An antibody Fv against the iron transport protein FeoA

Our target is the Fe2+ transport system protein FeoA from Actinomycetes: MTRNLSDCDPGDACTLRRVLGPRPQARRLLELGLVPGTALRVVARGATGGLLVAAGTARVAVDATVARLLVVDAPAAA

We start from this antibody Fv: VH: EVQLQQSGPVLVKPGASVKISCKASGYTFIEYFMHWVRQSNGKSLEWIGRIFTGDGGTSYKHNFKDKASLTVDKSSSTAYMELHSLTSEDSAVYYCARRRLRYWGQGTTLTVSS VL: QAVVTQESALTTSPGETVTLTCRSSTGAEEDSHAMNWVQEKPDHLFTGLIAGATKRFPGVPARFSGSLIGDKAALTITGAQTEDEAIYFCALDLRPIWVFGGGTKLTVL

Modelled complex:
């Protein structure tokens, strides 16, 4: 069962395991600091399913489509 | 602080439909999924489905996709579950829950009696 | 599909340490990490205790802890209290689906 960031609620913490999608898209996400092994915390969710995530000291906005590309470990409460 | 207040118990005949409400307070309603779970025979729990309250998007367990319909009313912070074509096997206590099942409603007892 | 298995009943005494366990039928390592724990107290009073196998929700008493023991998730109550008498369910997070265990009835005498 694939778990991705789009299923997380605000307050969830998890570890990024894999970035899906075509290589150019995956590279752009890596350049934003979304690399496998990164601790992520979901800060907020917009009405369309987009997420604001904390990745280290950075906060990154991802839309719902990108959130489905970010495979994560099972989330824990933060 | 977080409260999920469900509608009262329901007694109906087979073949009926019912709508159960879950009024939420103490948090930002549109940011979270709302989950629905039922408990049969006072023990067995089954996940029914979830709704993202922001856009109304739903996911259902396969055996419930024709049994349950999940909706929300954002203006009243209320989630609803409509149950269709009820049989005695649908008699159970139905719960809304959120935040990875941290918070649960008090339950709504549904009795389907011929 | 996954079946989640728990002890049906356990008995402990106030002040004792008791451990409840939970296992997925698939045996997958990732399943044990996705186990959550839920408490049902008398009159259908449900609350979540543990998410992601080990993380206590804010406000849950510190005597409750989650861990991994072999291929199982475990809930340990250190210094059980009479108010801990309840039914404890595992909930396996298979997003979007949740699969529940049969529940463990804990008696505190």
């Amino acid at each position: 069962m694939t778990r991705n960031l789009s299923d997380c609620d605000p307050g969830d913490a998890c570890t990024l395991r894999r970035v899906l999608g075509p290589r150019p898209q995956a590279r752009r996400l890596l350049e934003l600091g979304l690399v496998p092994g990164t601790a992520l915390r979901v800060v907020a969710r917009g009405a369309t399913g987009g997420l604001l995530v904390a990745a280290g000291t950075a906060r990154v906005a991802v839309d719902a489509t990108v959130a489905r590309l970010l495979v994560v470990d099972a989330p824990a409460a933060a | 602080e977080v409260q999920l207040q469900q509608s009262g118990p329901v007694l109906v005949k087979p073949g009926a439909s019912v709508k159960i409400s879950c009024k939420a307070s103490g948090y930002t309603f549109i940011e979270y999924f709302m989950h629905w779970v039922r408990q049969s025979n006072g023990k067995s729990l089954e996940w029914i489905g979830r709704i993202f309250t922001g856009d109304g998007g739903t996911s259902y367990k396969h055996n419930f996709k024709d049994k349950a319909s999940l909706t929300v009313d954002k203006s009243s912070s209320t989630a609803y579950m409509e149950l269709h074509s009820l049989t005695s096997e649908d008699s159970a206590v139905y719960y809304c829950a959120r935040r990875r099942l941290r918070y649960w409603g008090q339950g709504t007892t549904l009795t389907v009696s011929s | 599909q996954a079946v989640v298995t728990q002890e049906s009943a356990l008995t402990t005494s106030p002040g004792e340490t008791v451990t409840l366990t939970c296992r997925s039928s698939t045996g997958a390592e990732e399943d044990s990490h996705a186990m959550n724990w839920v408490q049902e107290k008398p009159d259908h009073l449900f609350t979540g205790l543990i998410a992601g196998a080990t993380k206590r929700f804010p406000g849950v008493p510190a005597r409750f802890s989650g861990s991994l023991i072999g291929d199982k998730a475990a809930l340990t109550i250190t210094g059980a209290q009479t108010e801990d008498e309840a039914i404890y369910f595992c909930a396996l997070d298979l997003r979007p689906i949740w699969v529940f265990g049969g529940g463990t009835k804990l008696t505190v005498l």

Every structure and binding effect here is predicted by computer, with nothing measured. Numbering runs sequentially along each chain, and binder residues carry the prefix VH or VL.

The site includes the target's N-terminal stretch, with M1, R3 and the acidic D7, D9 and D12, a segment around R45, and the C-terminal tail. At the start, VH E31, Y32, F33 and F52 cover target D7, D9, P10 and R45, while VH R50 and R99 form salt bridges with target D7 and D12. VL meets both ends of the target chain. Each round is compared with the reference, the best design so far.

1. We begin with VL D93T, in CDR-L3, where the aspartate makes a backbone hydrogen bond to target R3. The replacement is predicted to diminish binding sharply. No reliable pose emerges, so we can only infer that losing a negative charge beside an arginine, or adding a branched side chain, is costly. The starting design remains the reference.

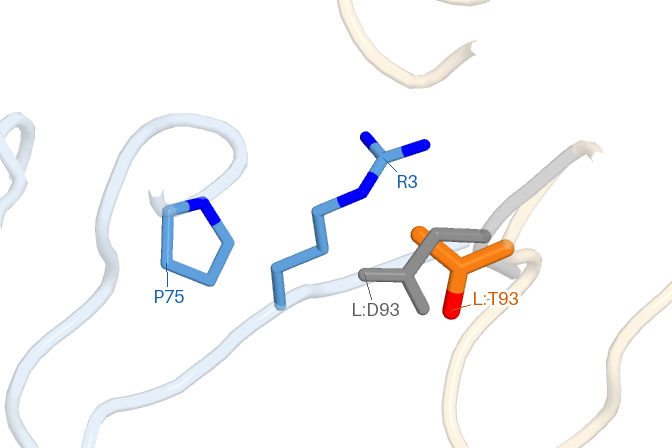
VL D93T on the reference pose near target R3 and P75, with the old side chain gray, the new one orange and the target's residues blue. Here and below, any dashes link polar atoms that lie close in one sampled model; the discussion ignores those that don't recur across predictions.

2. Next, VH F33R/G54V/D55H comes with VL D93H. VH F33 rests on target D7 and makes a backbone hydrogen bond to D9, VH G54 and D55 graze target A47, and VL D93 bonds to target R3. This variant underperforms badly in silico and is dropped. Its placement is uncertain, and we cannot divide the blame among four replacements.

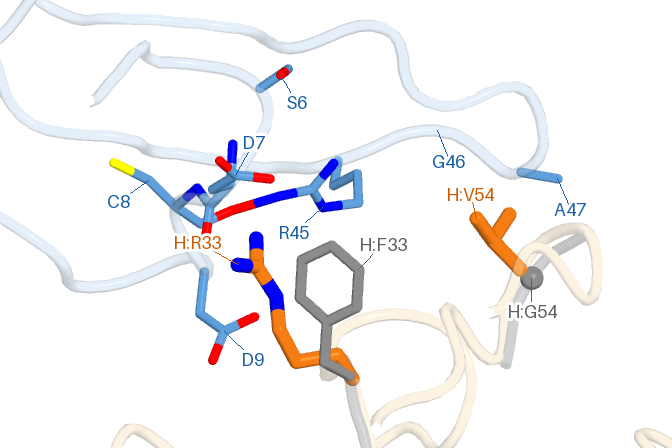
VH F33R/G54V overlaid on the reference pose, near target D7, D9, R45 and A47.

3. VL R95P replaces a CDR-L3 arginine that lies against target D7 and P75. The result is far superior by the score and becomes the reference. The proline sits against target R3 and D7. Elsewhere, VH R100 gains a salt bridge to target D12, VH R99 reaches target D9, and VH E31 bonds to the backbone of target R45, although VH F33 loses its bond to D9. Proline may steady the loop while removing a positive charge near target R3.

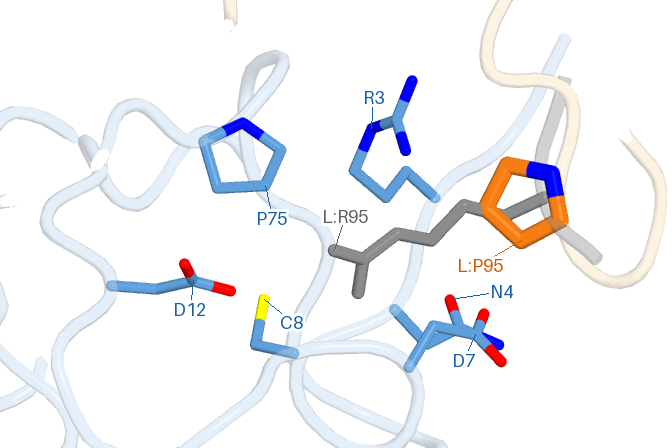
VL R95P, with target R3, D7, D12 and P75.

4. Now take VH E31Q with VL A28S/L94F/I97S. VH E31 touches target P10 and hydrogen-bonds to R45, VL L94 lies on target M1, and VL A28 and I97 have no lasting contact. The combination is computed to be favorable, and all four replacements enter the reference. VH Q31 keeps only target P10, VL F94 stays on target M1, and neither serine engages. VH F33 recovers its bond to target D9, while VH R99 leaves D9 and VL K55 leaves target A77. An aromatic ring may suit the methionine, but no single replacement can take the credit.

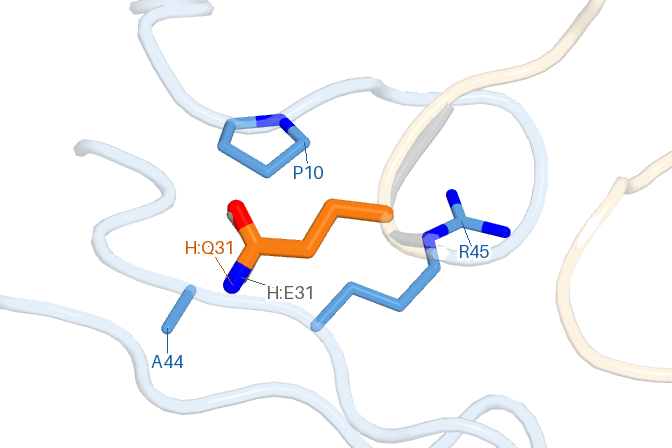
VH E31Q, with target P10, A44 and R45.

5. Consider VH F33H/D55I/R99N with VL D31W. VH F33 contacts target D7, D9 and R45, and VH R99 holds the target's G11 backbone and D12 carboxylate. VH D55 brushes target A47 and T48, and VL D31 brushes target M1. We expect a much weaker binder and keep the reference. No dependable pose is found. Asparagine cannot form the arginine's salt bridge, which is one possible cause among several.

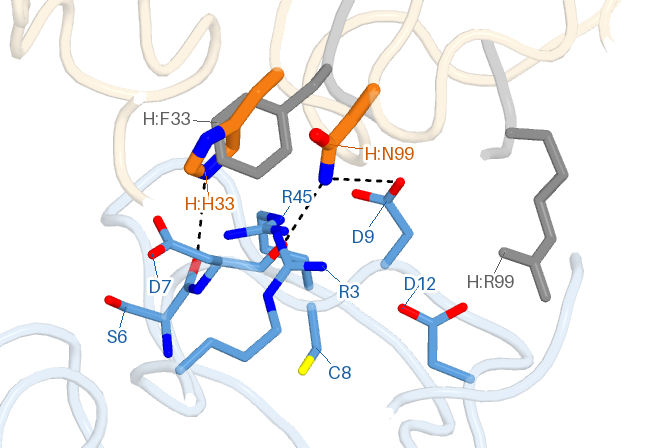
VH F33H/R99N, with target D7, D9, D12 and R45.

6. VL P95H changes the proline seated against target R3 and D7. It is far inferior by the score and is set aside. The histidine keeps both contacts and even adds a hydrogen bond to target D7, while VH F33 loses its bond to target D9. Since proline beats both arginine and histidine here, its compact, rigid shape probably matters more than a polar partner for the aspartate.

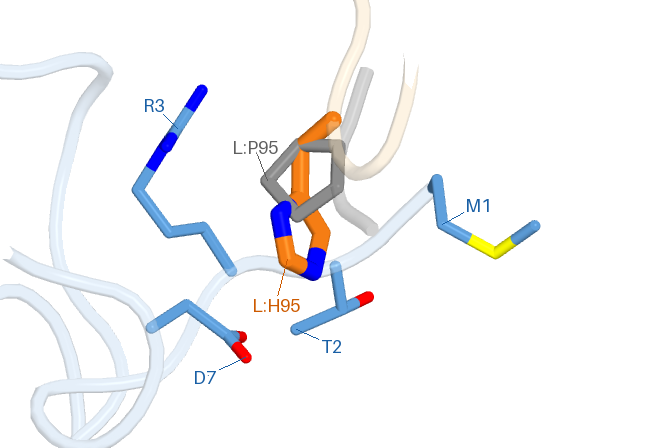
VL P95H, with target M1, R3 and D7.

7. In CDR-L1, VL A34S adds a hydroxyl to an alanine that only skims target R3 and A74. This is computed to be unfavorable, so the alanine stays. The serine hydrogen-bonds to target R3, but the reference's salt bridge between VL D93 and that arginine disappears. VH R99 gains a salt bridge to target D9 as VH F33 loses its bond there. The hydroxyl may draw target R3 away from a better partner.

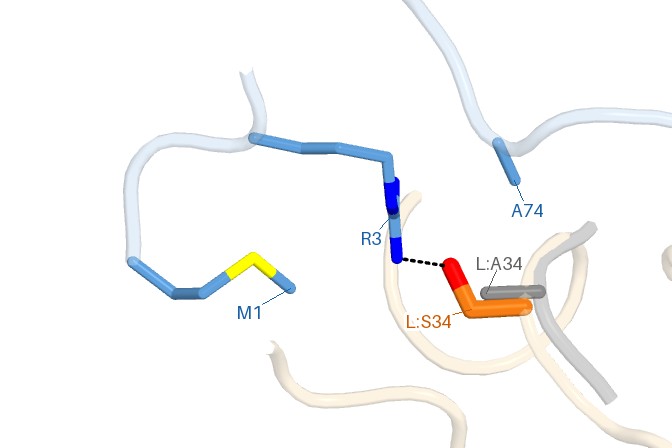
VL A34S, with target M1, R3 and A74.

8. We turn to VH Y32E/R50F with VL L92S/F94W. VH Y32 covers target D9 and P10, VH R50 pairs with target D7, VL F94 meets target M1, and VL L92 has no persistent contact. Together they are predicted to diminish binding greatly, and none is kept. The complex has no trustworthy model. Adding a negative charge and removing a positive one plausibly suits this acidic patch poorly, though the VL replacements may contribute.

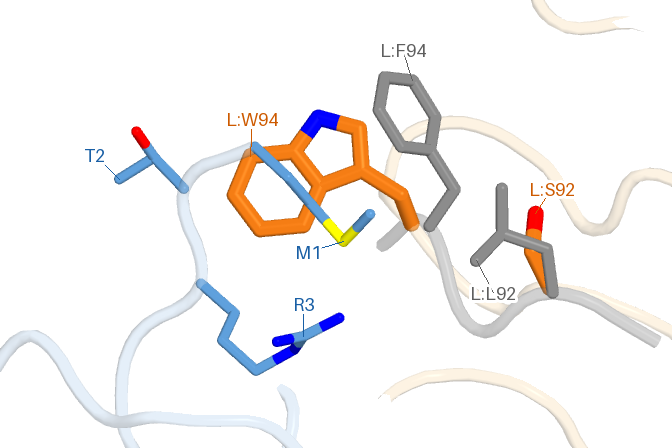
VL L92S/F94W placed on the reference pose, near target M1, T2 and R3.

9. Here VH F52W/G54A accompanies VL L92R/P95D. VH F52 lies across target R45, A47 and G49, and VH G54 just reaches target A47. VL P95 contacts target R3 and D7, while VL L92 makes no regular contact. In silico, the variant underperforms by a wide margin and is discarded. Without a settled pose, crowding in CDR-H2 and repulsion between VL D95 and target D7 are both guesses.

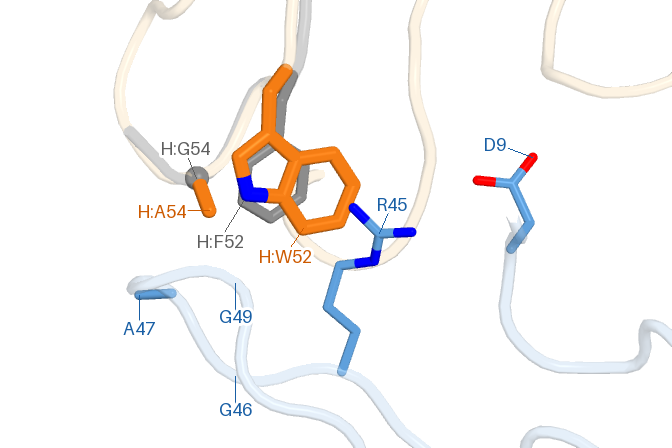
VH F52W/G54A superimposed on the reference pose, near target R45, G46, A47 and G49.

10. VH R50N changes only the CDR-H2 arginine that forms a salt bridge with target D7. The expected result is a far weaker binder, so the arginine stays. No convincing pose remains. Asparagine is shorter and neutral, which suggests that this position needs reach and positive charge.

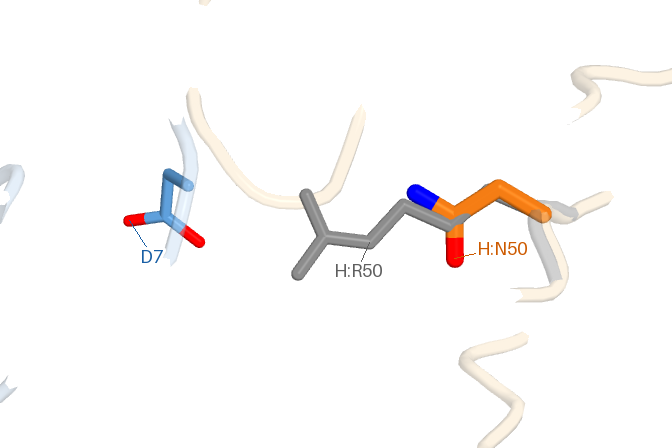
VH R50N on the reference pose, with target D7.

11. Nearby, VH F52D replaces the ring spanning target R45, A47 and G49. The change is computed to be strongly unfavorable and is not kept. The binding pose becomes uncertain. An aspartate might seem a natural partner for arginine, but this surface apparently prefers a broad, nonpolar face.

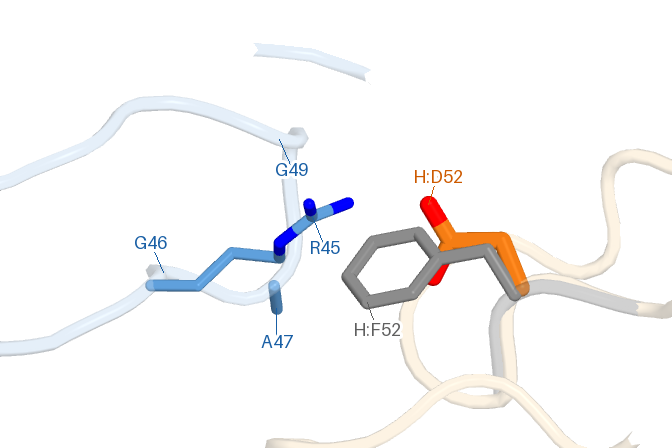
VH F52D overlaid on the reference pose, with target R45, G46, A47 and G49.

12. Back in CDR-H1, VH Q31L replaces the glutamine resting on target P10. By the score it is markedly inferior, and the reference holds. The leucine contacts target G46 instead, and VH F33 loses its bond to target D9 as VH R99 moves against that residue. Glutamate and glutamine both reach target P10, so a longer, polar side chain may seat this loop better.

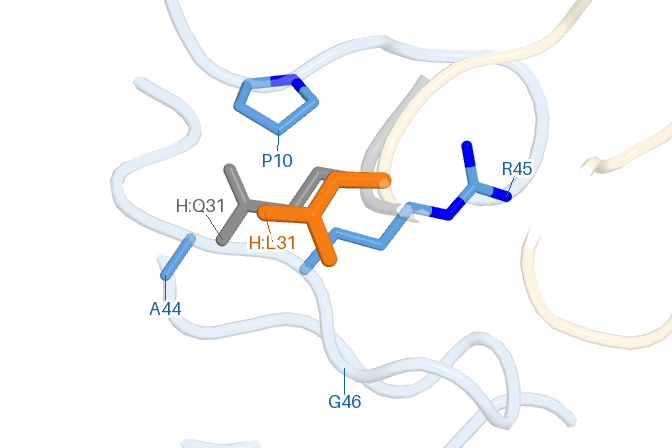
VH Q31L, with target P10, A44, R45 and G46.

13. Next door, VH Y32A changes the tyrosine covering target D9 and P10. Binding is predicted to diminish steeply, and we keep the tyrosine. The variant cannot be placed with confidence. Aromatic rings often stack well on proline, and a methyl group probably leaves too much of that surface bare.

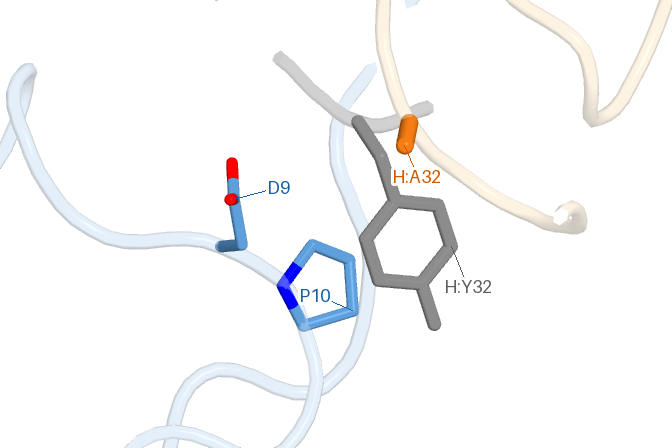
VH Y32A, with target D9 and P10.

14. VH Y32W puts a larger ring where tyrosine meets target D9 and P10. It underperforms in silico, so the reference is unchanged. Tryptophan keeps both contacts, and VH R99 gains a salt bridge to target D9. However, VH Q31 leaves target P10, and the hydrogen bonds from VH F33 to target D9 and VH R99 to target G11 vanish. An aromatic ring seems to preserve the pose, but this one may displace its neighbors.

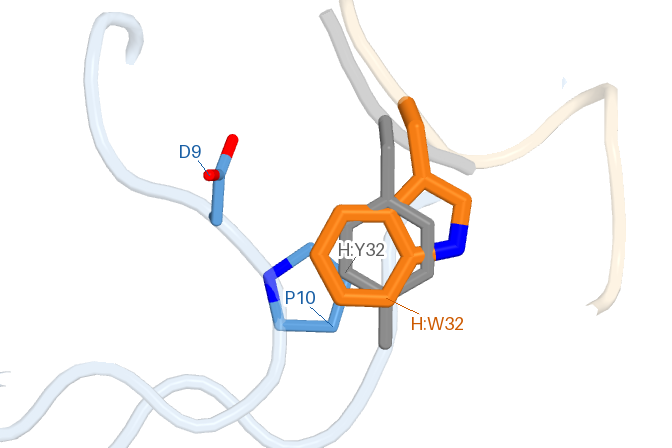
VH Y32W, with target D9 and P10.

15. VH Y32D/F52Y/R100K is combined with VL G52N. VH Y32 covers target D9 and P10, and VH F52 spans target R45, A47 and G49. VH R100 pairs with target D12 and touches P75, which VL G52 also grazes. This is expected to be a much weaker binder and is left behind. There is no reliable pose to inspect. Losing the ring at VH 32 fits the earlier results, but that effect is not isolated here.

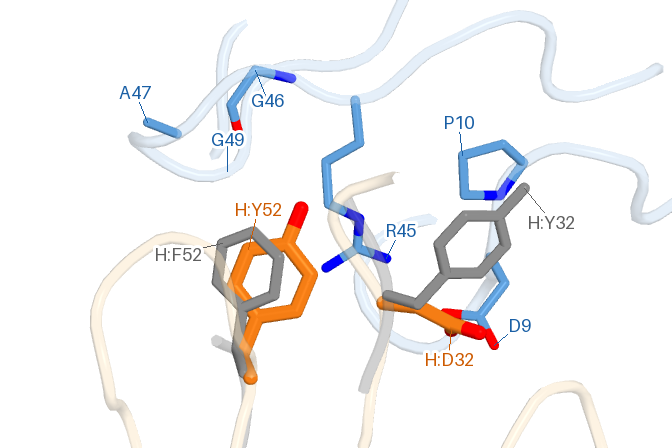
VH Y32D/F52Y laid onto the reference pose, near target D9, P10, R45 and A47.

The best design overall is the reference from round 4, carrying VH E31Q and VL A28S/L94F/R95P/I97S. It is far superior to the start by the score, and its interface is predicted with moderate confidence.

Its sequence is: VH: EVQLQQSGPVLVKPGASVKISCKASGYTFIQYFMHWVRQSNGKSLEWIGRIFTGDGGTSYKHNFKDKASLTVDKSSSTAYMELHSLTSEDSAVYYCARRRLRYWGQGTTLTVSS VL: QAVVTQESALTTSPGETVTLTCRSSTGSEEDSHAMNWVQEKPDHLFTGLIAGATKRFPGVPARFSGSLIGDKAALTITGAQTEDEAIYFCALDFPPSWVFGGGTKLTVL

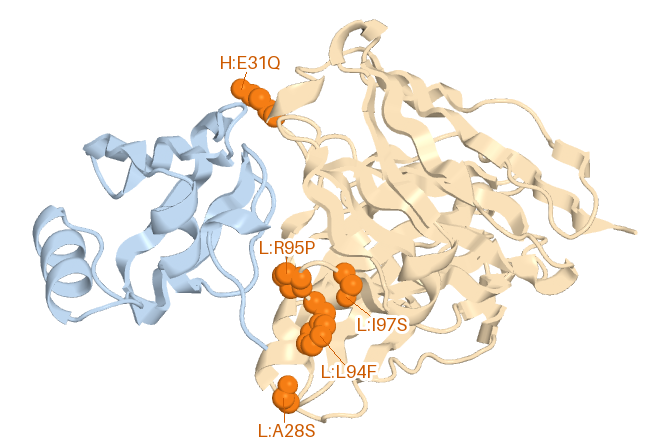
The final complex, with the target pale blue, the binder pale orange and side chains that differ from the start as orange spheres.

So what does this target want? The predictions favor positive charge facing its acidic patch, with VH R50 on target D7 and VH R99 and R100 on target D12, although only VH R50 is tested alone. They favor aromatic cover, with tyrosine at VH 32 over target D9 and P10, and phenylalanine at VH 52 over target R45, A47 and G49. VH F33 lies between these patches, and a polar side chain at VH 31 keeps hold of target P10.

Around target R3, they favor proline at VL 95, aspartate at VL 93 and alanine at VL 34. VL F94 covers target M1, though its own contribution is unresolved. Avoid neutralizing VH R50 or VL D93, stripping the rings from VH 32 or 52, enlarging VH 32, or putting leucine at VH 31. And be wary of adding hydrogen bonds for their own sake: at VL 34 and VL 95, a new one comes with weaker predicted binding.